Target, a HicB-like antitoxin domain-containing protein from the Patescibacteria group: MVISKPSQIKLSVSITKQGKRYVAYSPALDFVTSGRSETEARKRFAEGVLLFLEGLEEMGTTEEVLKSLGWERERKQWQPPKIVSHSSMSLRIPVAV

Starting nanobody (VHH): EVQLVESGGGLVQPGGSLRLSCAASGRTSTINAVGWFRQAPGQEREFVALILMAHGRTDYSDSAKGRFTISRDNAKNTVYLQMNSLKPEDTGVYFCAAVAVTSERSVYWGQGTQVTVSS

Predicted structure:
């Protein structure tokens, strides 16, 4: 029922190193997972997103949660929020307190 | 594996308040979302509130908005549901559920706590 046919979506993922762990984060889903390497974090991210979406469906909360995260439904498929740009910004930060 | 235990239910008069707790144990670092659900006799389980654990974003059902607040205490691995201005229609068994992304399953449910709103 939840995903009866394969569908493909593209999600932005950022991976940061936090101590000895690599943390993968999806802004579109507010979803986080981690691993002991970048490769492991990417694998857990891919598997974890599917489990996360299945969990929302099992709880009956898919529509409410995805709409509130900015997803839109088109022709029976959920589409993530549109990514307009990716960039970084150089900022001068005060000395640490 | 994750275990969830609800507490804080009871009998309360209309207009009263209760605070439910959902204590998590086990592999709690894998929890990405926690929700509260309720089931009245003869009805299907319905969504009440959910919190996304990365940044604390919350969502509420229409019946809960303005009266109920979901919150968390990460140090205690506990999620709360503060219920104010309770009505007889809020009567039911309240369950917490967690989305915990492990290799084997995605959702873990507690066993429920009874809330009864009656004169």
């Amino acid at each position: 029922m939840v995903i009866s046919k394969p569908s493909q979506i593209k999600l932005s993922v950022s991976i940061t190193k936090q101590g000895k762990r690599y943390v993968a984060y999806s802004p579109a889903l507010d979803f986080v997972t981690s691993g002991r390497s970048e490769t492991e974090a990417r694998k857990r991210f891919a598997e974890g997103v599917l489990l996360f979406l299945e969990g929302l469906e099992e709880m009956g909360t898919t529509e409410e949660v995805l709409k509130s995260l900015g997803w839109e439904r088109e022709r029976k498929q959920w589409q993530p929020p549109k990514i307009v740009s990716h960039s970084s910004m150089s900022l001068r930060i005060p000395v640490a307190v | 594996e994750v275990q969830l235990v609800e507490s804080g239910g009871g009998l309360v008069q209309p207009g009263g308040s209760l605070r439910l707790s959902c204590a998590a144990s086990g592999r709690t670092s894998t929890i990405n979302a926690v929700g509260w659900f309720r089931q009245a006799p003869g009805q299907e389980r319905e969504f009440v509130a959910l919190i996304l654990m990365a940044h604390g974003r919350t969502d509420y059902s229409d019946s809960a908005k303005g009266r109920f607040t979901i919150s968390r205490d990460n140090a205690k691995n506990t999620v709360y549901l503060q219920m104010n201005s309770l009505k007889p229609e809020d009567t039911g068994v309240y369950f917490c559920a967690a989305v915990a992304v492990t290799s084997e399953r995605s959702v873990y449910w507690g066993q429920g706590t009874q809330v009864t709103v009656s004169s």

The site spans a helical face of the target and the strands beside it. The nanobody's CDR3 lies against target G48, L51, F52, G55, E58 and M59, while N32 in CDR1 reaches target F31, V32 and F52. CDR2 runs from target Y25 and D30 to V65, S68 and L69, and framework residues F37 and F47 cover the area around target T61.

All structures and binding effects here come from computational prediction, not from experiment. Numbering is sequential along each chain, with no antibody scheme. Mutations are always in the nanobody, and the parent sequence is the best design so far, which each mutant is built from and compared with.

## Mutant 1: L50N and L52F

Together, L50N and L52F are predicted to destabilize the complex severely. In the parent, these CDR2 leucines cover target V65 (L50) and target D30 and L69 (L52). The asparagine finds no lasting partner, and the phenylalanine turns toward target F52 and V65, leaving D30 and L69. Either a polar group beside a hydrophobic patch or an oversized ring could be responsible, and the pair cannot tell us which.

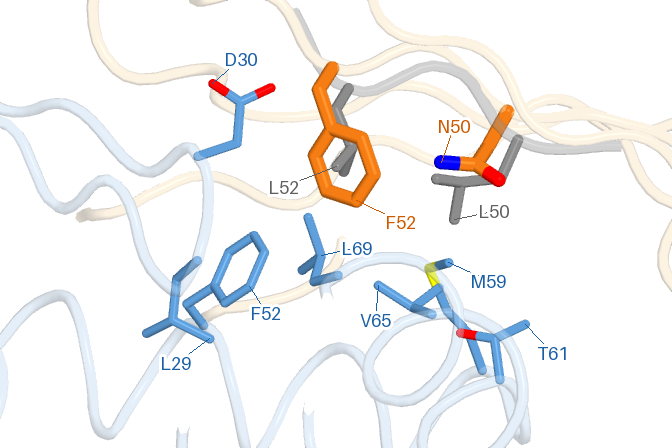
L50N and L52F near target D30, F52, V65 and L69, with old side chains in gray, new ones in orange and target residues in blue. The close-ups each come from a single predicted structure, whose polar contacts are dashed; some don't hold up in repeat predictions, and the text doesn't count them.

## Mutant 2: V99L

V99L is predicted to boost binding. The CDR3 valine rests against target F52, G55 and M59, and leucine keeps those neighbors while also reaching target L56. Glycine leaves a hollow on a helix surface, and the longer side chain probably fills this greasy one more completely. V99L joins the parent sequence.

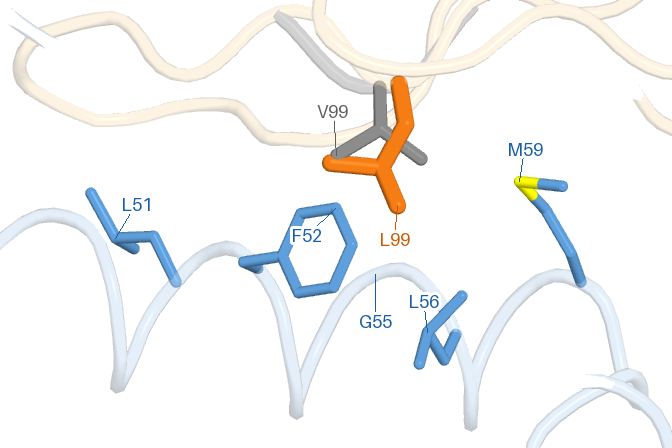
V99L among target F52, G55, L56 and M59.

## Mutant 3: L50P

The prediction for L50P is diminished binding. Proline gives up the leucine's contact with target V65, and nanobody D59 now touches target S68 without hydrogen bonding to it. The lost contact need not be the cause. Proline lacks a backbone NH and fits poorly in a strand, so it may disturb the base of CDR2.

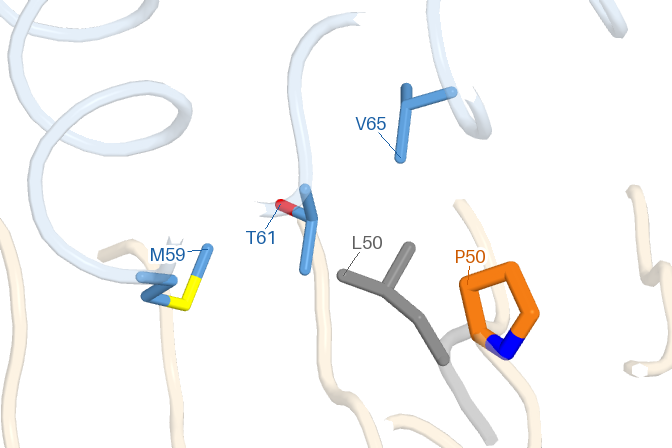
L50P beside target M59, T61 and V65.

## Mutant 4: N32Y and S106P

Combining N32Y with S106P is predicted to diminish binding sharply. In CDR1, tyrosine keeps the contact with target F31 and the hydrogen bond to the target V32 backbone, but loses target F52. In CDR3, proline replaces the serine's hydrogen bond to the target L51 backbone with contacts to target E54 and G55. Nanobody V101 also leaves target F52, and H55 loses its bond to target Y25. Poorer coverage of F52 is a plausible cost, though neither mutation can be singled out.

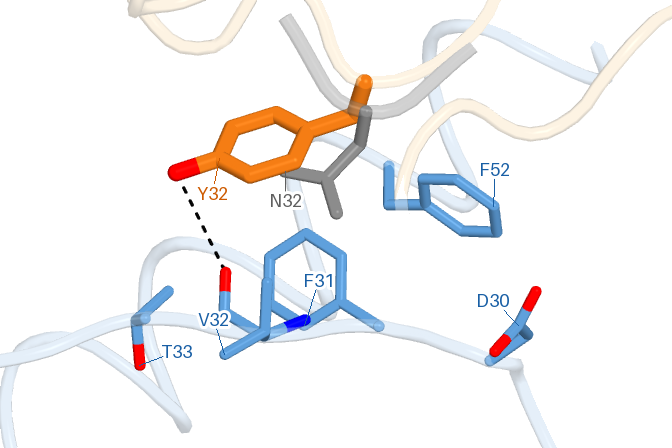
N32Y near target F31, V32 and F52.

## Mutant 5: L52I

L52I is predicted to destabilize the complex strongly. Leucine touches target D30, V65 and L69, whereas isoleucine retains only V65. The whole pose shifts: nanobody N32 loses target F31 and V32, and F37 loses target T61, while S106 and W109 form new hydrogen bonds to the target helix. The two side chains are isomers, so shape is the likely issue, with isoleucine branching closer to the backbone.

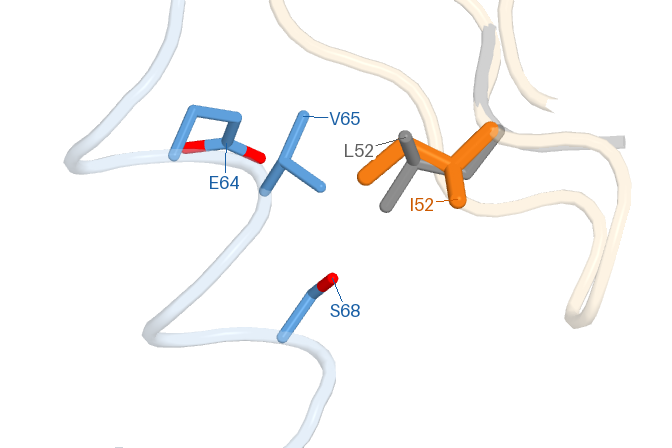
L52I near target E64, V65 and S68, with the old binder laid onto the new pose.

## Mutant 6: V107R

With V107R, predicted binding drops steeply. The CDR3 valine sits against target G55, E58 and M59. Arginine might look like a partner for that glutamate, but the mutant has no reliable modelled pose, so its contacts cannot be read. A long, charged side chain may simply not suit a spot occupied by a compact hydrophobic one.

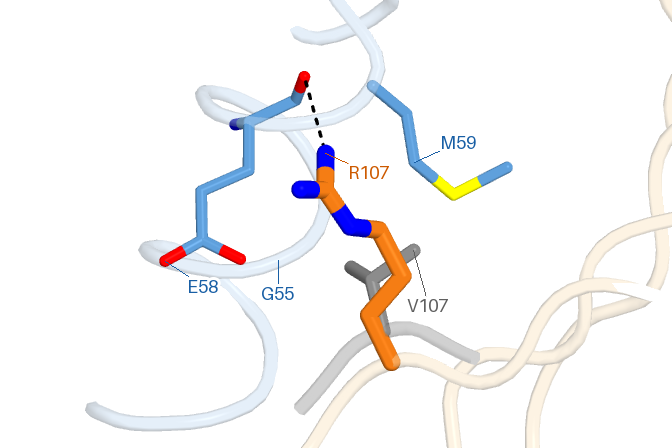
V107R at target G55, E58 and M59.

## Mutant 7: V107S

V107S, too, is predicted to destabilize the complex greatly. Serine hydrogen bonds to target E58 but loses the valine's packing against G55 and M59, and nanobody D59 loses its bond to target S68. With both a large and a small polar residue failing here, the position appears to need nonpolar contact. An exposed hydrogen bond competes with water and may repay little.

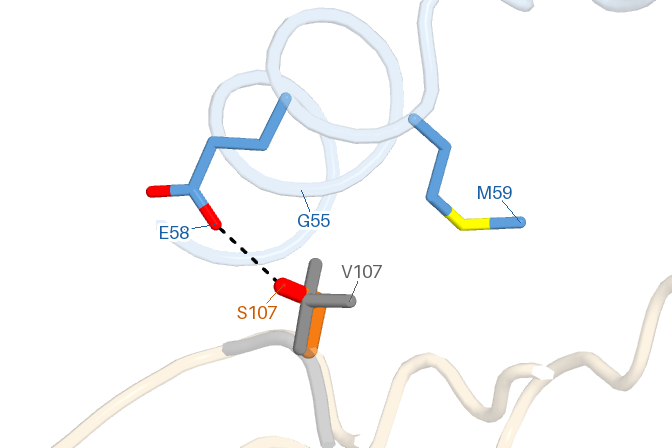
V107S next to target G55, E58 and M59.

## Mutant 8: L99H

A large loss of binding is predicted for L99H. Histidine stays against target F52 and G55 but no longer reaches L56 or M59. Nanobody V101 also loses target F52, and D59 its bond to target S68. A flat, polar ring is probably a poor filler for the hollow that valine and leucine both occupy.

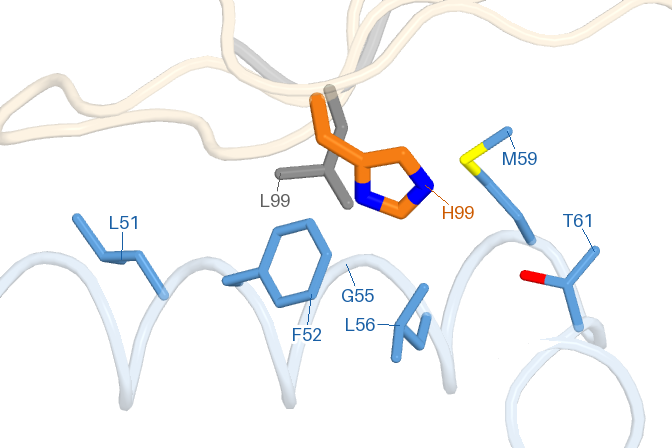
L99H facing target F52, G55, L56 and M59.

## Mutant 9: A54I

A54I is predicted to diminish binding. The CDR2 alanine touches target D30, and isoleucine keeps that contact and adds target V32. The contacts alone do not explain the loss. One possibility is that a bulky, branched residue strains the CDR2 turn where it meets the target strand.

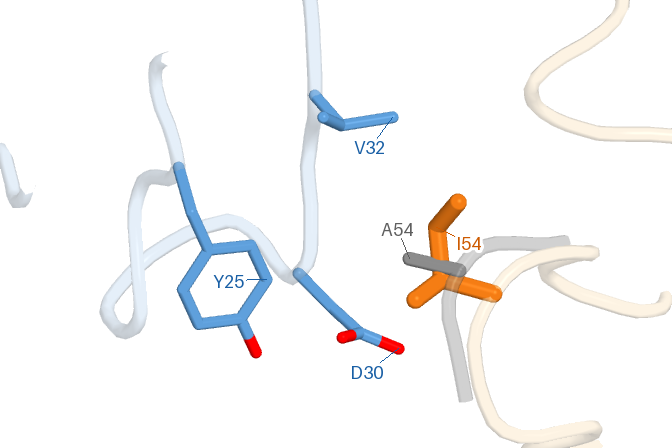
A54I beside target Y25, D30 and V32.

## Mutant 10: N32Y and L99I

The pairing of N32Y and L99I is predicted to destabilize the complex. Isoleucine touches the same target residues as leucine did: F52, G55, L56 and M59. Tyrosine contacts target F31, V32 and F52, but the hydrogen bond to the V32 backbone is gone. As in mutant 4, nanobody V101 loses target F52, which hints that tyrosine crowds this corner, although the other mutation could contribute in each case.

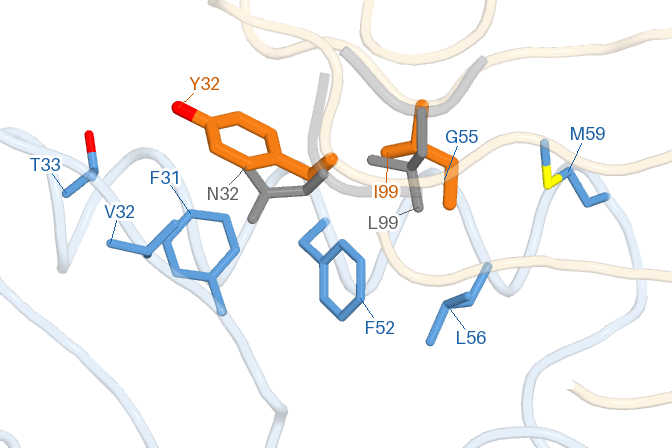
N32Y and L99I around target F31, V32, F52, L56 and M59.

## Mutant 11: T102F

T102F is predicted to stabilize the complex. The CDR3 threonine only grazes target L51, while phenylalanine lies along target R44, E47, G48 and L51. The ring probably takes advantage of the open space over the glycine and the nonpolar stems of the charged residues. The gain comes even though nanobody N32 and D59 lose their hydrogen bonds to target V32 and S68, so those bonds look dispensable. T102F is carried forward.

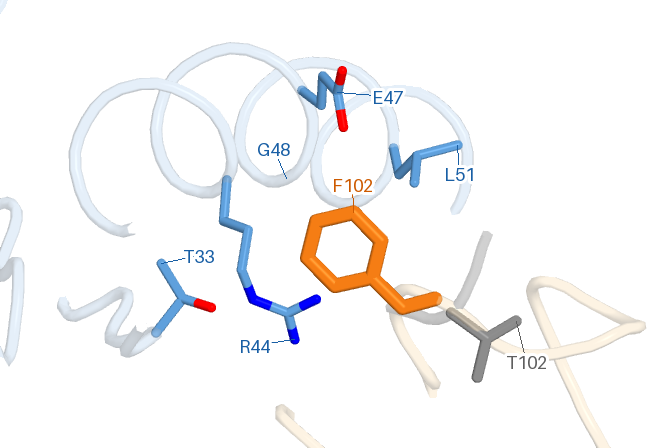
T102F along target R44, E47, G48 and L51.

## Mutant 12: L52F and V107R

L52F with V107R is predicted to diminish binding drastically. In the parent, L52 meets target D30, F52 and L69, and V107 meets target G55, E58 and M59. The mutant cannot be placed on the target with any confidence. Since V107R was already very damaging alone, this says little about L52F.

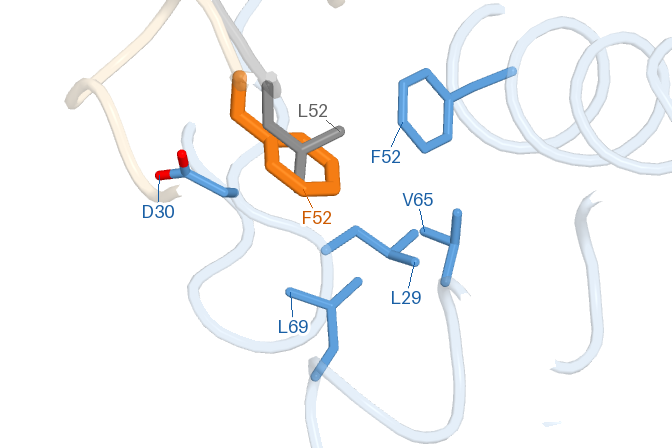
L52F near target D30, F52, V65 and L69.

## Mutant 13: S106T

S106T leaves predicted binding essentially unchanged. In this parent the serine just brushes target G55 and E58, and threonine is similarly marginal, with a light touch on target L51 as well. Nanobody V101 loses target G48 at no evident cost. The position seems peripheral enough to tolerate an extra methyl group, and the parent keeps serine.

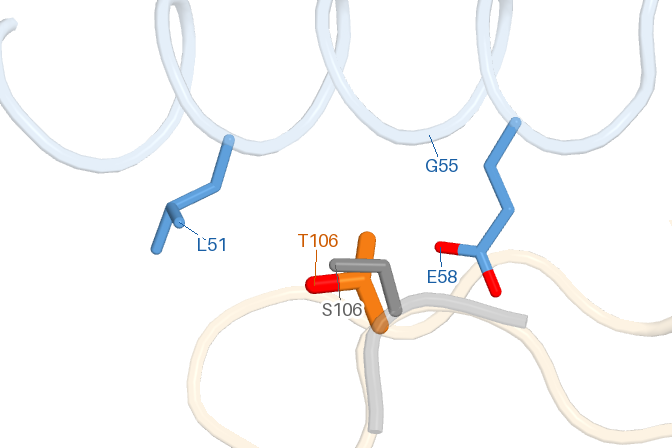
S106T near target L51, G55 and E58.

## Mutant 14: L52N and A54K

Introducing L52N and A54K is predicted to destabilize the complex heavily. Asparagine hydrogen bonds to the target D30 backbone but abandons the leucine's packing with D30, F52 and L69. Lysine touches only target V32, forming no salt bridge with D30. Nanobody L50 also loses target V65, and H55 loses hydrogen bonds to target Y25 and D30, although D59 regains its bond to S68. CDR2 seems to loosen broadly, and either mutation could drive that.

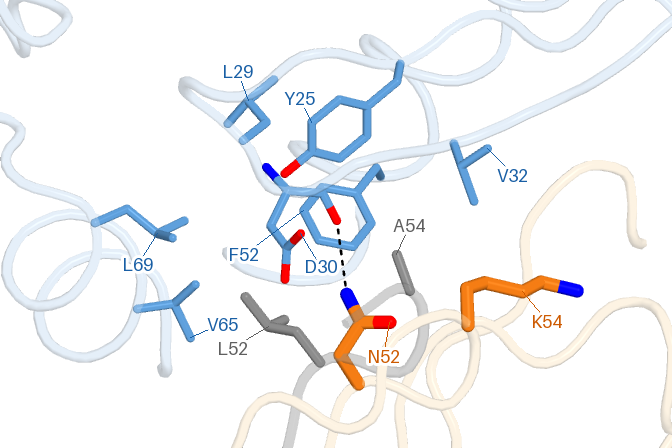
L52N and A54K near target D30, V32, F52 and L69.

## Mutant 15: H55E and D59V

H55E and D59V together are predicted to boost binding. Both are in CDR2. Glutamate gives up the histidine's side-chain hydrogen bonds to target Y25 and D30, but rests against both and keeps the backbone bond to D30. Valine replaces an aspartate that sat close to the like-charged target E64, and adds target V65 to the contacts with E64 and S68. Relief of that repulsion is an appealing explanation, but neither mutation is tested alone. Both enter the parent sequence.

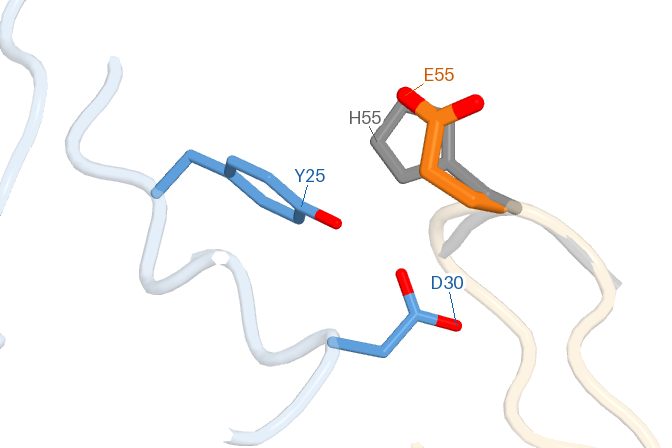
H55E beside target Y25 and D30.

## Mutant 16: L50A

L50A is predicted to be about neutral for binding. Alanine loses the leucine's contacts with target M59 and V65, but nanobody L52 shifts from target F52 onto V65, and the backbones of G56 and R57 hydrogen bond to target D30. Neighbors apparently compensate, at least in this parent, which supports a backbone explanation for the earlier proline result. The parent retains L50.

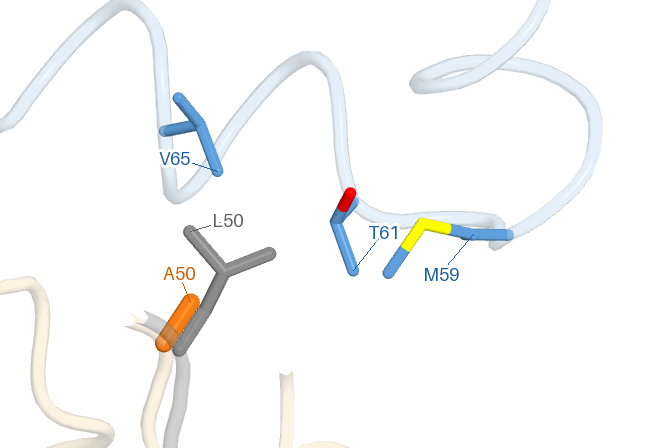
L50A near target M59, T61 and V65.

## Mutant 17: N32Y and V59D

N32Y plus V59D is predicted to diminish binding substantially. Tyrosine keeps target F31 and F52 and adds a hydrogen bond to the target V32 backbone. The restored aspartate again sits near the negative charge of target E64 and, of the valine's contacts, keeps only S68. Nanobody A54 also loses target Y25. This fits the idea of repulsion at position 59, but every mutant containing N32Y has fared worse, so the cause remains open.

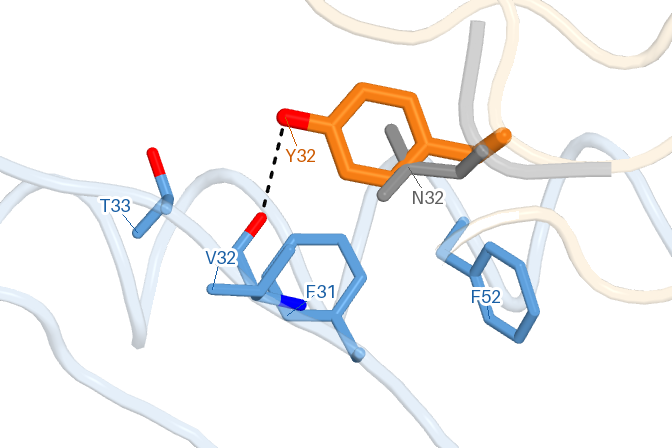
N32Y next to target F31, V32 and F52.

## The resulting design

The best design overall carries H55E, D59V, V99L and T102F, and is predicted to bind far better than the start, with a confidently modelled interface.

Its sequence: EVQLVESGGGLVQPGGSLRLSCAASGRTSTINAVGWFRQAPGQEREFVALILMAEGRTVYSDSAKGRFTISRDNAKNTVYLQMNSLKPEDTGVYFCAALAVFSERSVYWGQGTQVTVSS

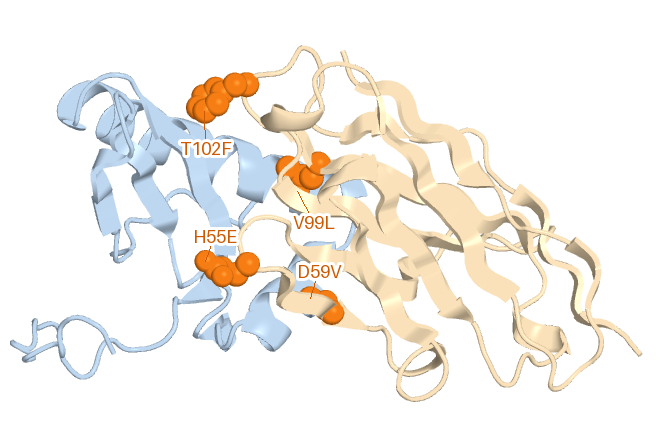
The final complex, with the target in pale blue, the nanobody in pale orange and side chains that differ from the start as orange spheres.

The predictions favor well-fitted hydrophobic side chains along the target's helical face. In CDR3, that means leucine at 99 for the hollow lined by target F52, G55, L56 and M59, phenylalanine at 102 over target G48 and L51, and valine at 107 against target G55 and M59. V101, never varied, covers target F31, L51 and F52, and framework F37 and F47 flank target T61.

In CDR2, they favor leucine at 52 between target D30, F52 and L69, a small residue at 54, and the combination of E55 with V59, which puts an uncharged side chain beside target E64. Position 50 tolerates alanine, and position 106 threonine.

The changes to avoid are polar or charged residues at 99 and 107, proline at 50, and isoleucine at 52 or 54. Tyrosine at 32 and aspartate at 59 are suspect, though only on evidence from paired mutations. Across this site, the predictions reward snug nonpolar packing more than added hydrogen bonds.